# Nanobody variants against a bacterial phosphoribosyl-AMP cyclohydrolase

Target sequence: MREIRFDEHGLIPAIVQDARTGQVLTLAYMNRESLQKTLELGETVFWSRSRQQFWHKGETSGNTQRVVKIMLDCDGDALLVQVIPAGPACHTGAVSCFFEELEGE

Starting nanobody (VHH): QLQLVETGGGLVKPGGSLRLSCVVSGFSLLFYLLAWVRQAPGKELEWVSSIIPLGDTTYYEDSVKGRFTISTDNAKNTLYLQMSSLKPEDTAVYYCARAVGRMRGYDYWGQGTQVTVSS

Computed backbone of the complex, before any changes:
Amino acid sequence: MREIRFDEHGLIPAIVQDARTGQVLTLAYMNRESLQKTLELGETVFWSRSRQQFWHKGETSGNTQRVVKIMLDCDGDALLVQVIPAGPACHTGAVSCFFEELEGE
Amino acid sequence: QLQLVETGGGLVKPGGSLRLSCVVSGFSLLFYLLAWVRQAPGKELEWVSSIIPLGDTTYYEDSVKGRFTISTDNAKNTLYLQMSSLKPEDTAVYYCARAVGRMRGYDYWGQGTQVTVSS
């Protein structure tokens, strides 16, 4: 079994993917405790780097992300979290936080 | 293929002890909640104990607290239930099961192992 490799700040990036459509919804960060809370609740709980606190996605808005499966990448330093979202993943109201293309010029 | 396989059941006298094992394959214990659930003859399924191996967080039904201990050996992909001070009312088929979240249904189950406590 591959070990979970948190970075030097105790964080691991988590790619959140819609389990039904395969769409990548967001990238956020977890520490060990937020991952434990995620597993306990069955909904994504991230660690906010800017606020230095736990972030239970959708706790207030109802736009929770029900966890179906968690996968570790081949190097053990990133998570893929497959979810059933109850609503938009992005604070802008968009389904996904990835909605702008980077210009080629 | 995902599998959960229970072993360690048997016949034991009241006050005795048993250790149940559940060997899992096809997934990492660290990313799930694991539970023991039992069904006594003619009764509904009853949750017994759960563990989140990441961080070793454990939960117990009131009637088994202090008598049963849930644990894992992550290197062996094995979940355990150490049962002591067994009572006739602990007689049941014991299942191991997997979930994400304490308030969720279980998505995979073992086939169960019989525990019989009788004088």

The site on the cyclohydrolase comprised a helix carrying L35, Q36, L39 and E40, the following loop with G42 and E43, strand residues R66 to L72 and L79, and the N-terminal stretch from M1 to I4. The nanobody's CDR1 lay against the N-terminus and strands, CDR2 against the helix, and CDR3 between the helix end and the neighbouring strand.

Numbering is sequential along each chain and follows no antibody scheme; residues below belong to the nanobody unless assigned to the target. All complexes were modelled, so both structures and binding outcomes are predictions and not measurements. Each round was compared with the working design, the best variant up to that point.

## The target's helix and neighbouring strand

Round 1 made the CDR2 change Y59L, and the modelled interface deteriorated sharply. Y59 had donated a hydrogen bond to target E40, whereas the leucine variant could not be placed reliably on the target. Leucine is shorter and has no hydroxyl, so the loss of that bond was a likely cause.

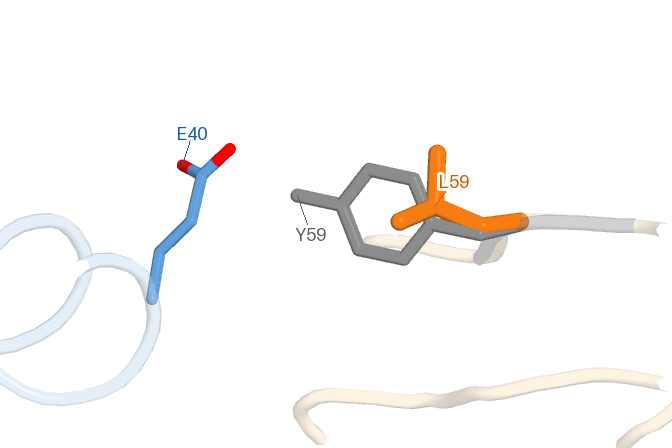
Y59L laid onto the earlier design's pose, with the old side chain in gray, the new one in orange and target E40 in blue. Only one of the repeated predictions is pictured each time, with dashes for its possible hydrogen bonds; only those that persist from model to model count as bonds in the text.

In round 2, V100I in CDR3 brought a predicted gain. Valine had rested against target V67, and isoleucine reached target L39 as well, suggesting that its extra carbon filled hydrophobic space between strand and helix. Nearby, R104 traded its salt bridge with target E43 for a hydrogen bond to the backbone of target V67. The change was carried forward.

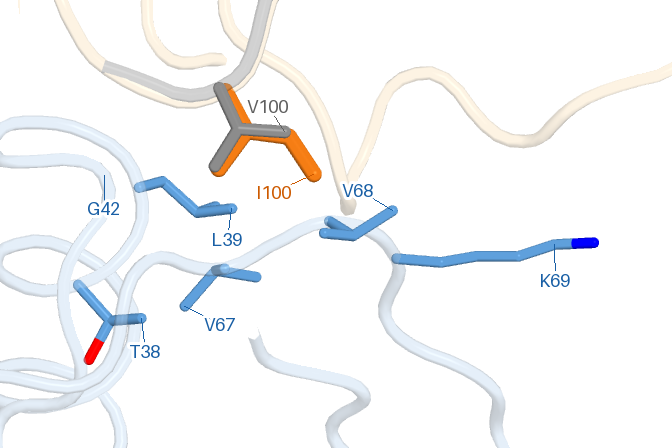
V100I among target T38, L39, G42, V67, V68 and K69.

## CDR1 at the target's N-terminus

Computed binding went up with S28N in round 3. Serine had lain against target M1, while asparagine only brushed target R2, so the contacts did not explain the gain. N28 joined I100 in the working design.

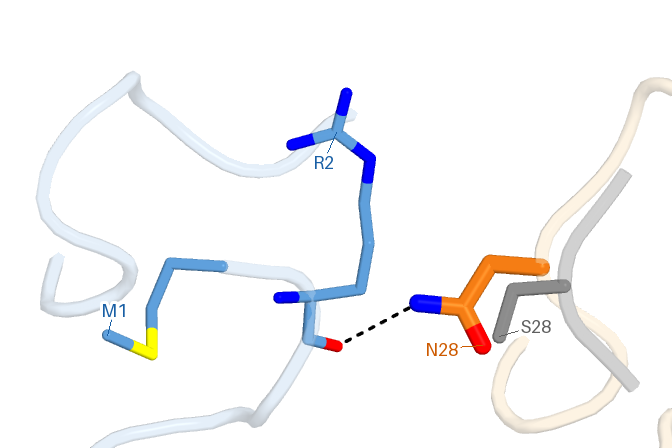
S28N beside target M1 and R2.

Round 4 tried N28M at the same position, for a predicted loss. Methionine made fuller contact than asparagine, lying against target R2 and L72, yet the added contact did not pay. This position may have suited a small polar side chain better than a long hydrophobic one, and N28 stayed.

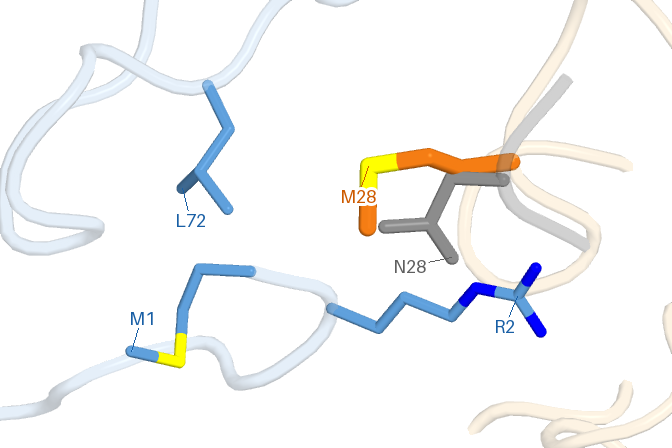
N28M with target M1, R2 and L72.

## The CDR loops across the site

G55S/G101R/R104D, in round 5, sent computed binding far down, and no dependable complex emerged. Previously G55 in CDR2 had grazed target Q36, G101 had shared a backbone hydrogen bond with target L39, and R104 had bonded to the backbone of target G42 while lying against the like-charged target R66. An arginine at 101 may have crowded the close backbone approach, but no single change could be blamed.

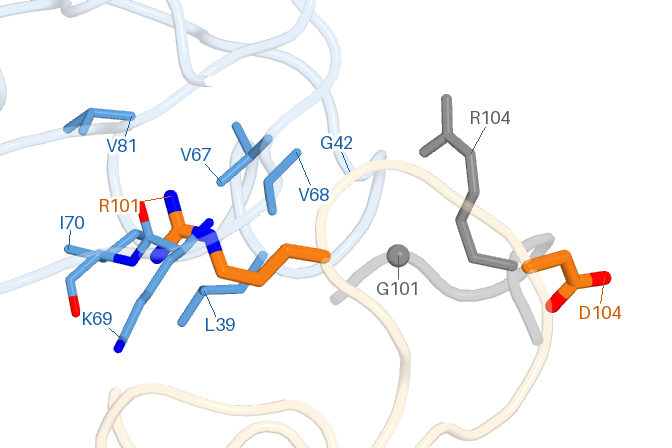
R104D and G101R laid onto the earlier pose, near target L39, G42 and V67 to I70.

Round 6 combined N28T/I52A/M103S and produced a large predicted loss. N28 had been in light contact with target R2, I52 had covered target L39 and E40, and M103 in CDR3 had had no steady partner. The variant's position on the target was uncertain. Shortening I52 plausibly removed hydrophobic cover from the helix, although that change was not tested alone.

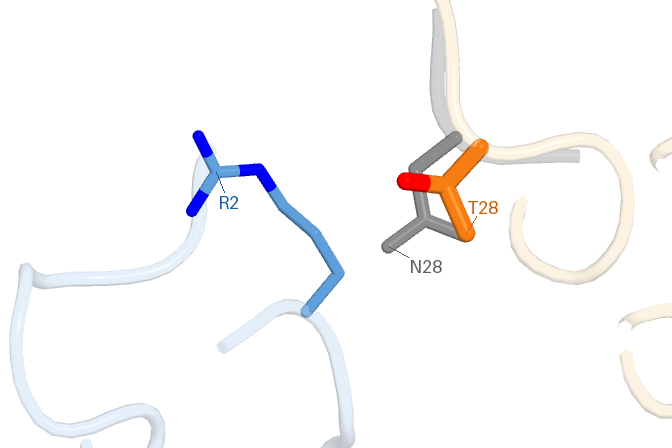
N28T laid onto the earlier pose, next to target R2.

With F31L/I100F/G105E in round 7, the modelled interface deteriorated. In CDR1, L31 kept the phenylalanine's contacts with target I4, I70 and L72 but lost target L79. F100 spread over target L39 and V67 to I70, where isoleucine in the working design had met only target V67. Position 105 had no steady contact before or after. The wider footprint at 100 did not yield a net gain, but this round could not separate the changes.

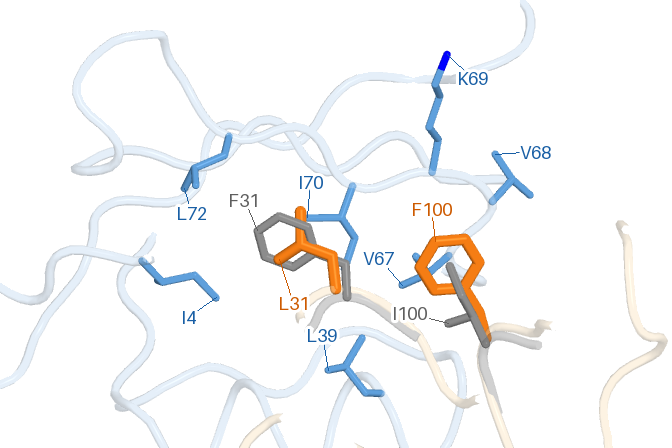
I100F and F31L with target I4, L39, V67 to I70 and L72.

## Side chains around the target's helix

Round 8 introduced L30V in CDR1, and computed binding went down. Leucine had skimmed target I4 and L39, and valine kept only the faint contact with target L39. Shorter reach may have mattered, though such marginal contacts offered a weak explanation.

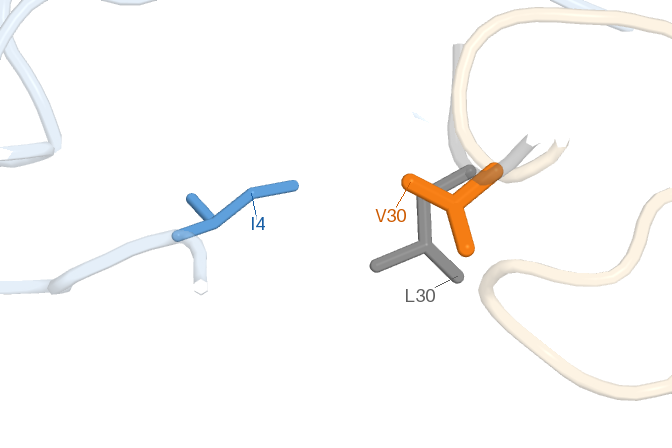
L30V near target I4.

L54Y in CDR2 gave a predicted loss in round 9. Leucine had sat on target L35, Q36 and L39, with its backbone hydrogen-bonded to target Q36. Tyrosine lost that bond but added contacts with target I4 and R32 and a bond to the latter's backbone. Other residues shifted too: T57 gained a bond to target Q36, F31 exchanged target L79 for L39, and Y59 lost its packing against target E40. The bulky ring may have disturbed the surrounding fit.

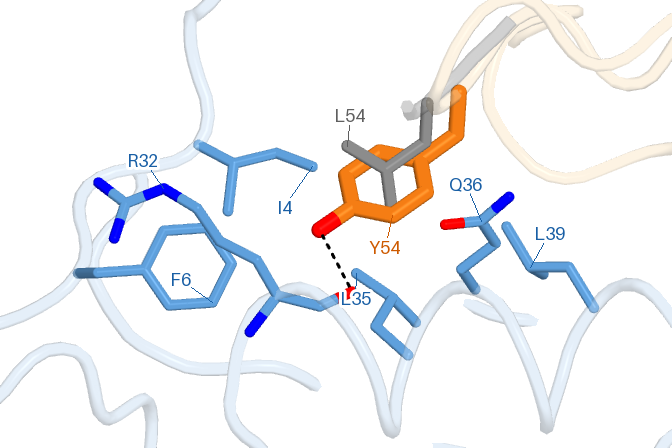
L54Y among target I4, F6, R32, L35, Q36 and L39.

In round 10 the CDR3 change R102N made the modelled interface deteriorate severely. The backbone hydrogen bond with target E40 survived, but neither N102 nor Y59 nestled against that glutamate as R102 and Y59 had. The long, positive arginine probably helped enclose the acidic side chain in a way that a short, neutral amide could not.

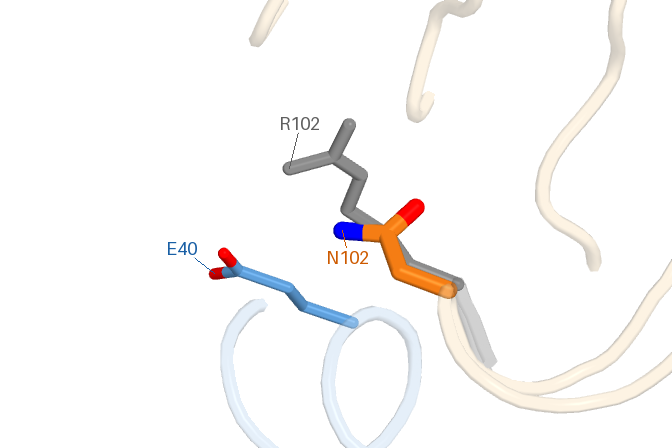
R102N beside target E40.

## Hydrophobic contacts on the strands and helix

Round 11 tested F31L alone, and the modelled interface improved. Phenylalanine had contacted target I4, I70, L72 and L79, whereas leucine met target I4, I70 and M71. Y32 gained a hydrogen bond to the backbone of target I70, and I100 reached target K69 and I70, as if the smaller residue let the loops settle onto the strand. L31 was kept. The result also suggested that the loss in round 7 had involved I100F, G105E or both.

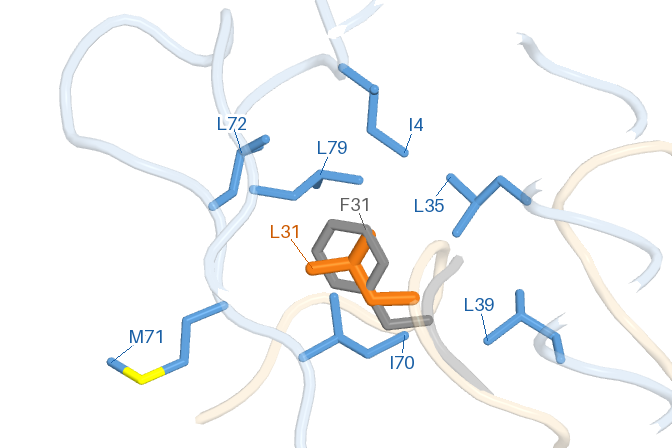
F31L among target I4, L35, L39, I70, M71, L72 and L79.

L54I left computed binding about level in round 12. Isoleucine retained target R32, L35 and Q36 but gave up target L39 and the backbone bond to target Q36. Elsewhere I52 picked up target Q36, N77 met target M1, and I100 lost target I70. These shifts seemed to cancel, and L54 remained.

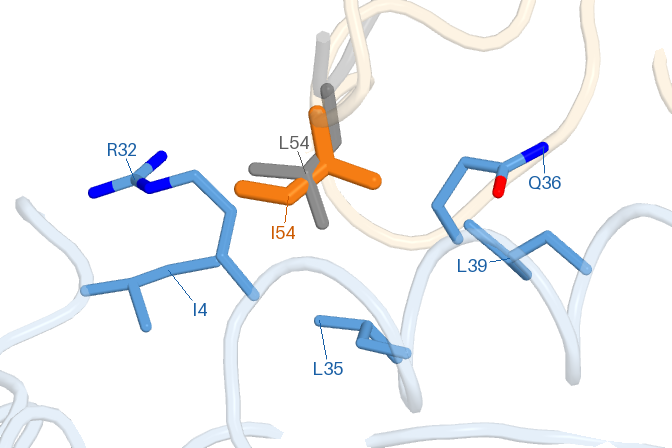
L54I with target I4, R32, L35, Q36 and L39.

## CDR3 at the helix end, with the flanking loops

Round 13 applied A99G/I100V/M103T, for a predicted gain. Back at valine, position 100 held target L39 and V67 but released target V68, K69 and I70, while positions 99 and 103 had no steady target contact in either form. The contacts therefore did not account for the gain. An altered loop shape was one possibility, but no change could be credited alone. All three entered the working design.

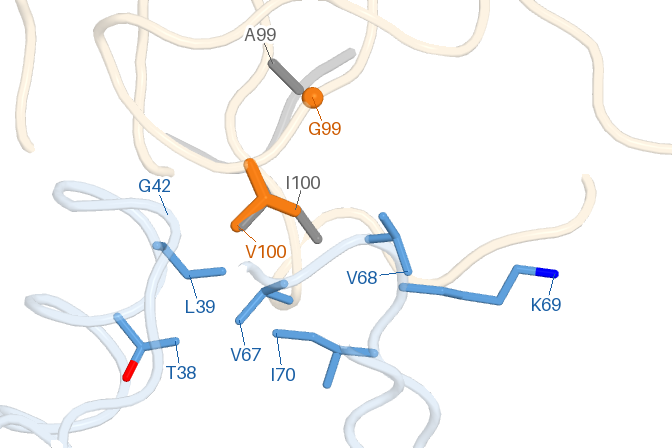
I100V and A99G near target T38, L39, G42 and V67 to I70.

Computed binding went down steeply with G101H in round 14. Glycine's backbone bond with target L39 gave way to a histidine bond to the backbone of target E40 and contacts with target L41 and G42. Both Y59 and R102 lost their hydrogen bonds to target E40, and V100 left target L39. New bonds from T57 to target E40 and from R104 to target G42 did not compensate. A side chain here apparently displaced the loop from its seat on the helix end.

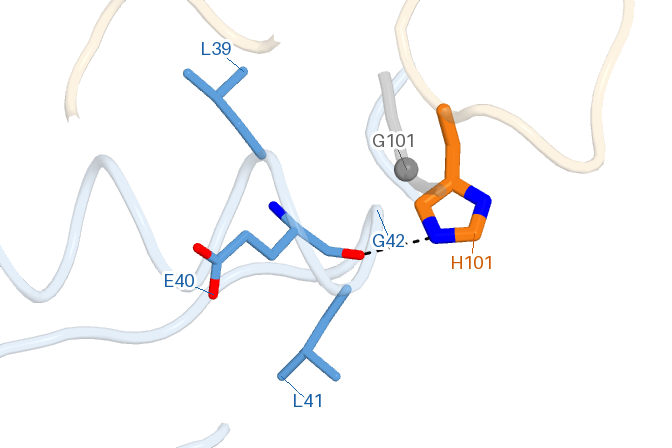
G101H against target L39, E40, L41 and G42.

I52P/L54T/G101K followed in round 15, with a heavy predicted loss. I52 and L54 had together covered target R32, L35, Q36, L39 and E40, and G101 had bonded to target L39; the variant had no trustworthy placement. Proline could have distorted CDR2, threonine offered less hydrophobic surface, and lysine added bulk at 101. Any of these might have contributed.

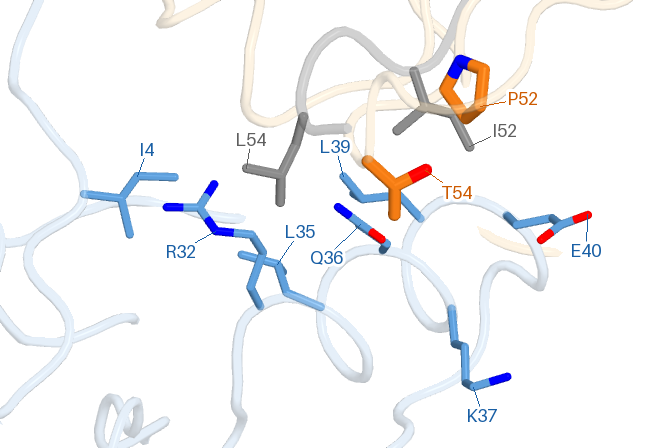
L54T and I52P laid onto the earlier pose, along target R32, L35, Q36, L39 and E40.

After L30N/V100I/R104G in round 16, the modelled interface was essentially no better or worse. N30 left target M1 for glancing contacts with target I4 and L39, and L29 also lost target M1. I100 added target K69 and I70. Glycine at 104 removed the salt bridge to target E43, but also a positive charge close to target R66. Gains and losses may have balanced, and the changes were not kept.

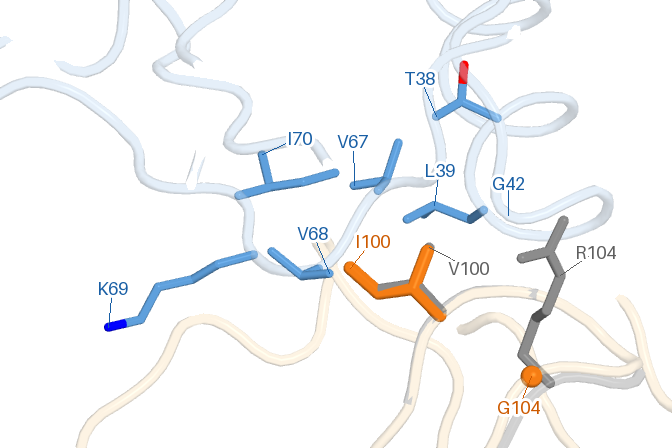
V100I and R104G with target T38, L39, G42 and V67 to I70.

Round 17 brought L29D/Y32V/G101P, and the modelled interface deteriorated greatly. L29 had touched target M1, Y32 had lain on target K69 and bonded to the backbone of target I70, and G101 had bonded to target L39. No credible bound arrangement remained. Proline lacks an amide hydrogen and restricts the backbone, making it a poor substitute for glycine, though the CDR1 changes could also have been responsible.

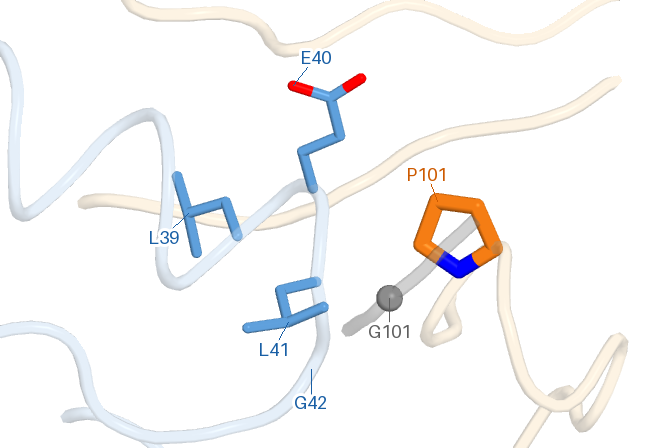
G101P laid onto the earlier pose, beside target L39, E40, L41 and G42.

## CDR2 on the helix face

In round 18, L54Q resulted in a predicted loss. Leucine had spanned target R32, L35, Q36 and L39, while glutamine kept only target L35. A new hydrogen bond from T57 to target Q36 did not make up the difference. The polar amide was probably a poorer match for this largely hydrophobic patch.

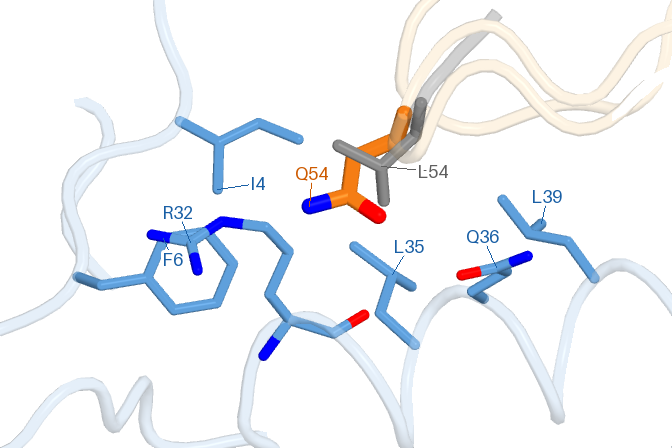
L54Q among target I4, F6, R32, L35, Q36 and L39.

## The whole interface

The best design overall was the working design from round 13, a large predicted gain over the start, with a confidently modelled interface. It differed from the start by S28N/F31L/A99G/M103T, position 100 having returned to valine.

Final nanobody: QLQLVETGGGLVKPGGSLRLSCVVSGFNLLLYLLAWVRQAPGKELEWVSSIIPLGDTTYYEDSVKGRFTISTDNAKNTLYLQMSSLKPEDTAVYYCARGVGRTRGYDYWGQGTQVTVSS

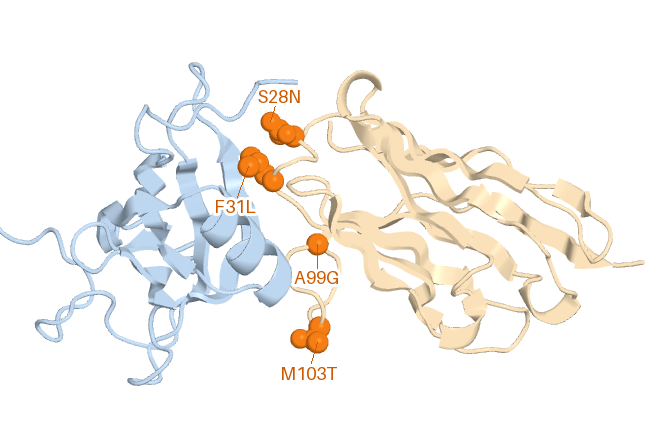
The final complex, with the target in pale blue, the nanobody in pale orange and side chains that differ from the start as orange spheres.

The predictions favored a close fit around target L39 and E40: glycine at 101 for the backbone bond to the former, with tyrosine at 59 and arginine at 102 engaging the latter. Every variant that replaced one of these showed a large predicted loss, including a single change at each position. Along the helix, the models favored medium aliphatic side chains, with isoleucine at 52 and leucine or isoleucine at 54 in preference to tyrosine or glutamine.

Toward the target's strands, they preferred leucine to phenylalanine at 31, accommodated valine or isoleucine at 100, and placed Y32 in a hydrogen bond with the backbone of target I70. At the N-terminus they favored leucine at 30 and asparagine at 28, which in the final model lay against target M1 and bonded to the backbone of target R2. R104 appeared replaceable, at least alongside other changes.

The predictions argued against adding a side chain at 101, shortening the residues around target E40, and adding bulk merely for more contact: larger residues at 28 and 54 touched more of the target, yet computed binding went down.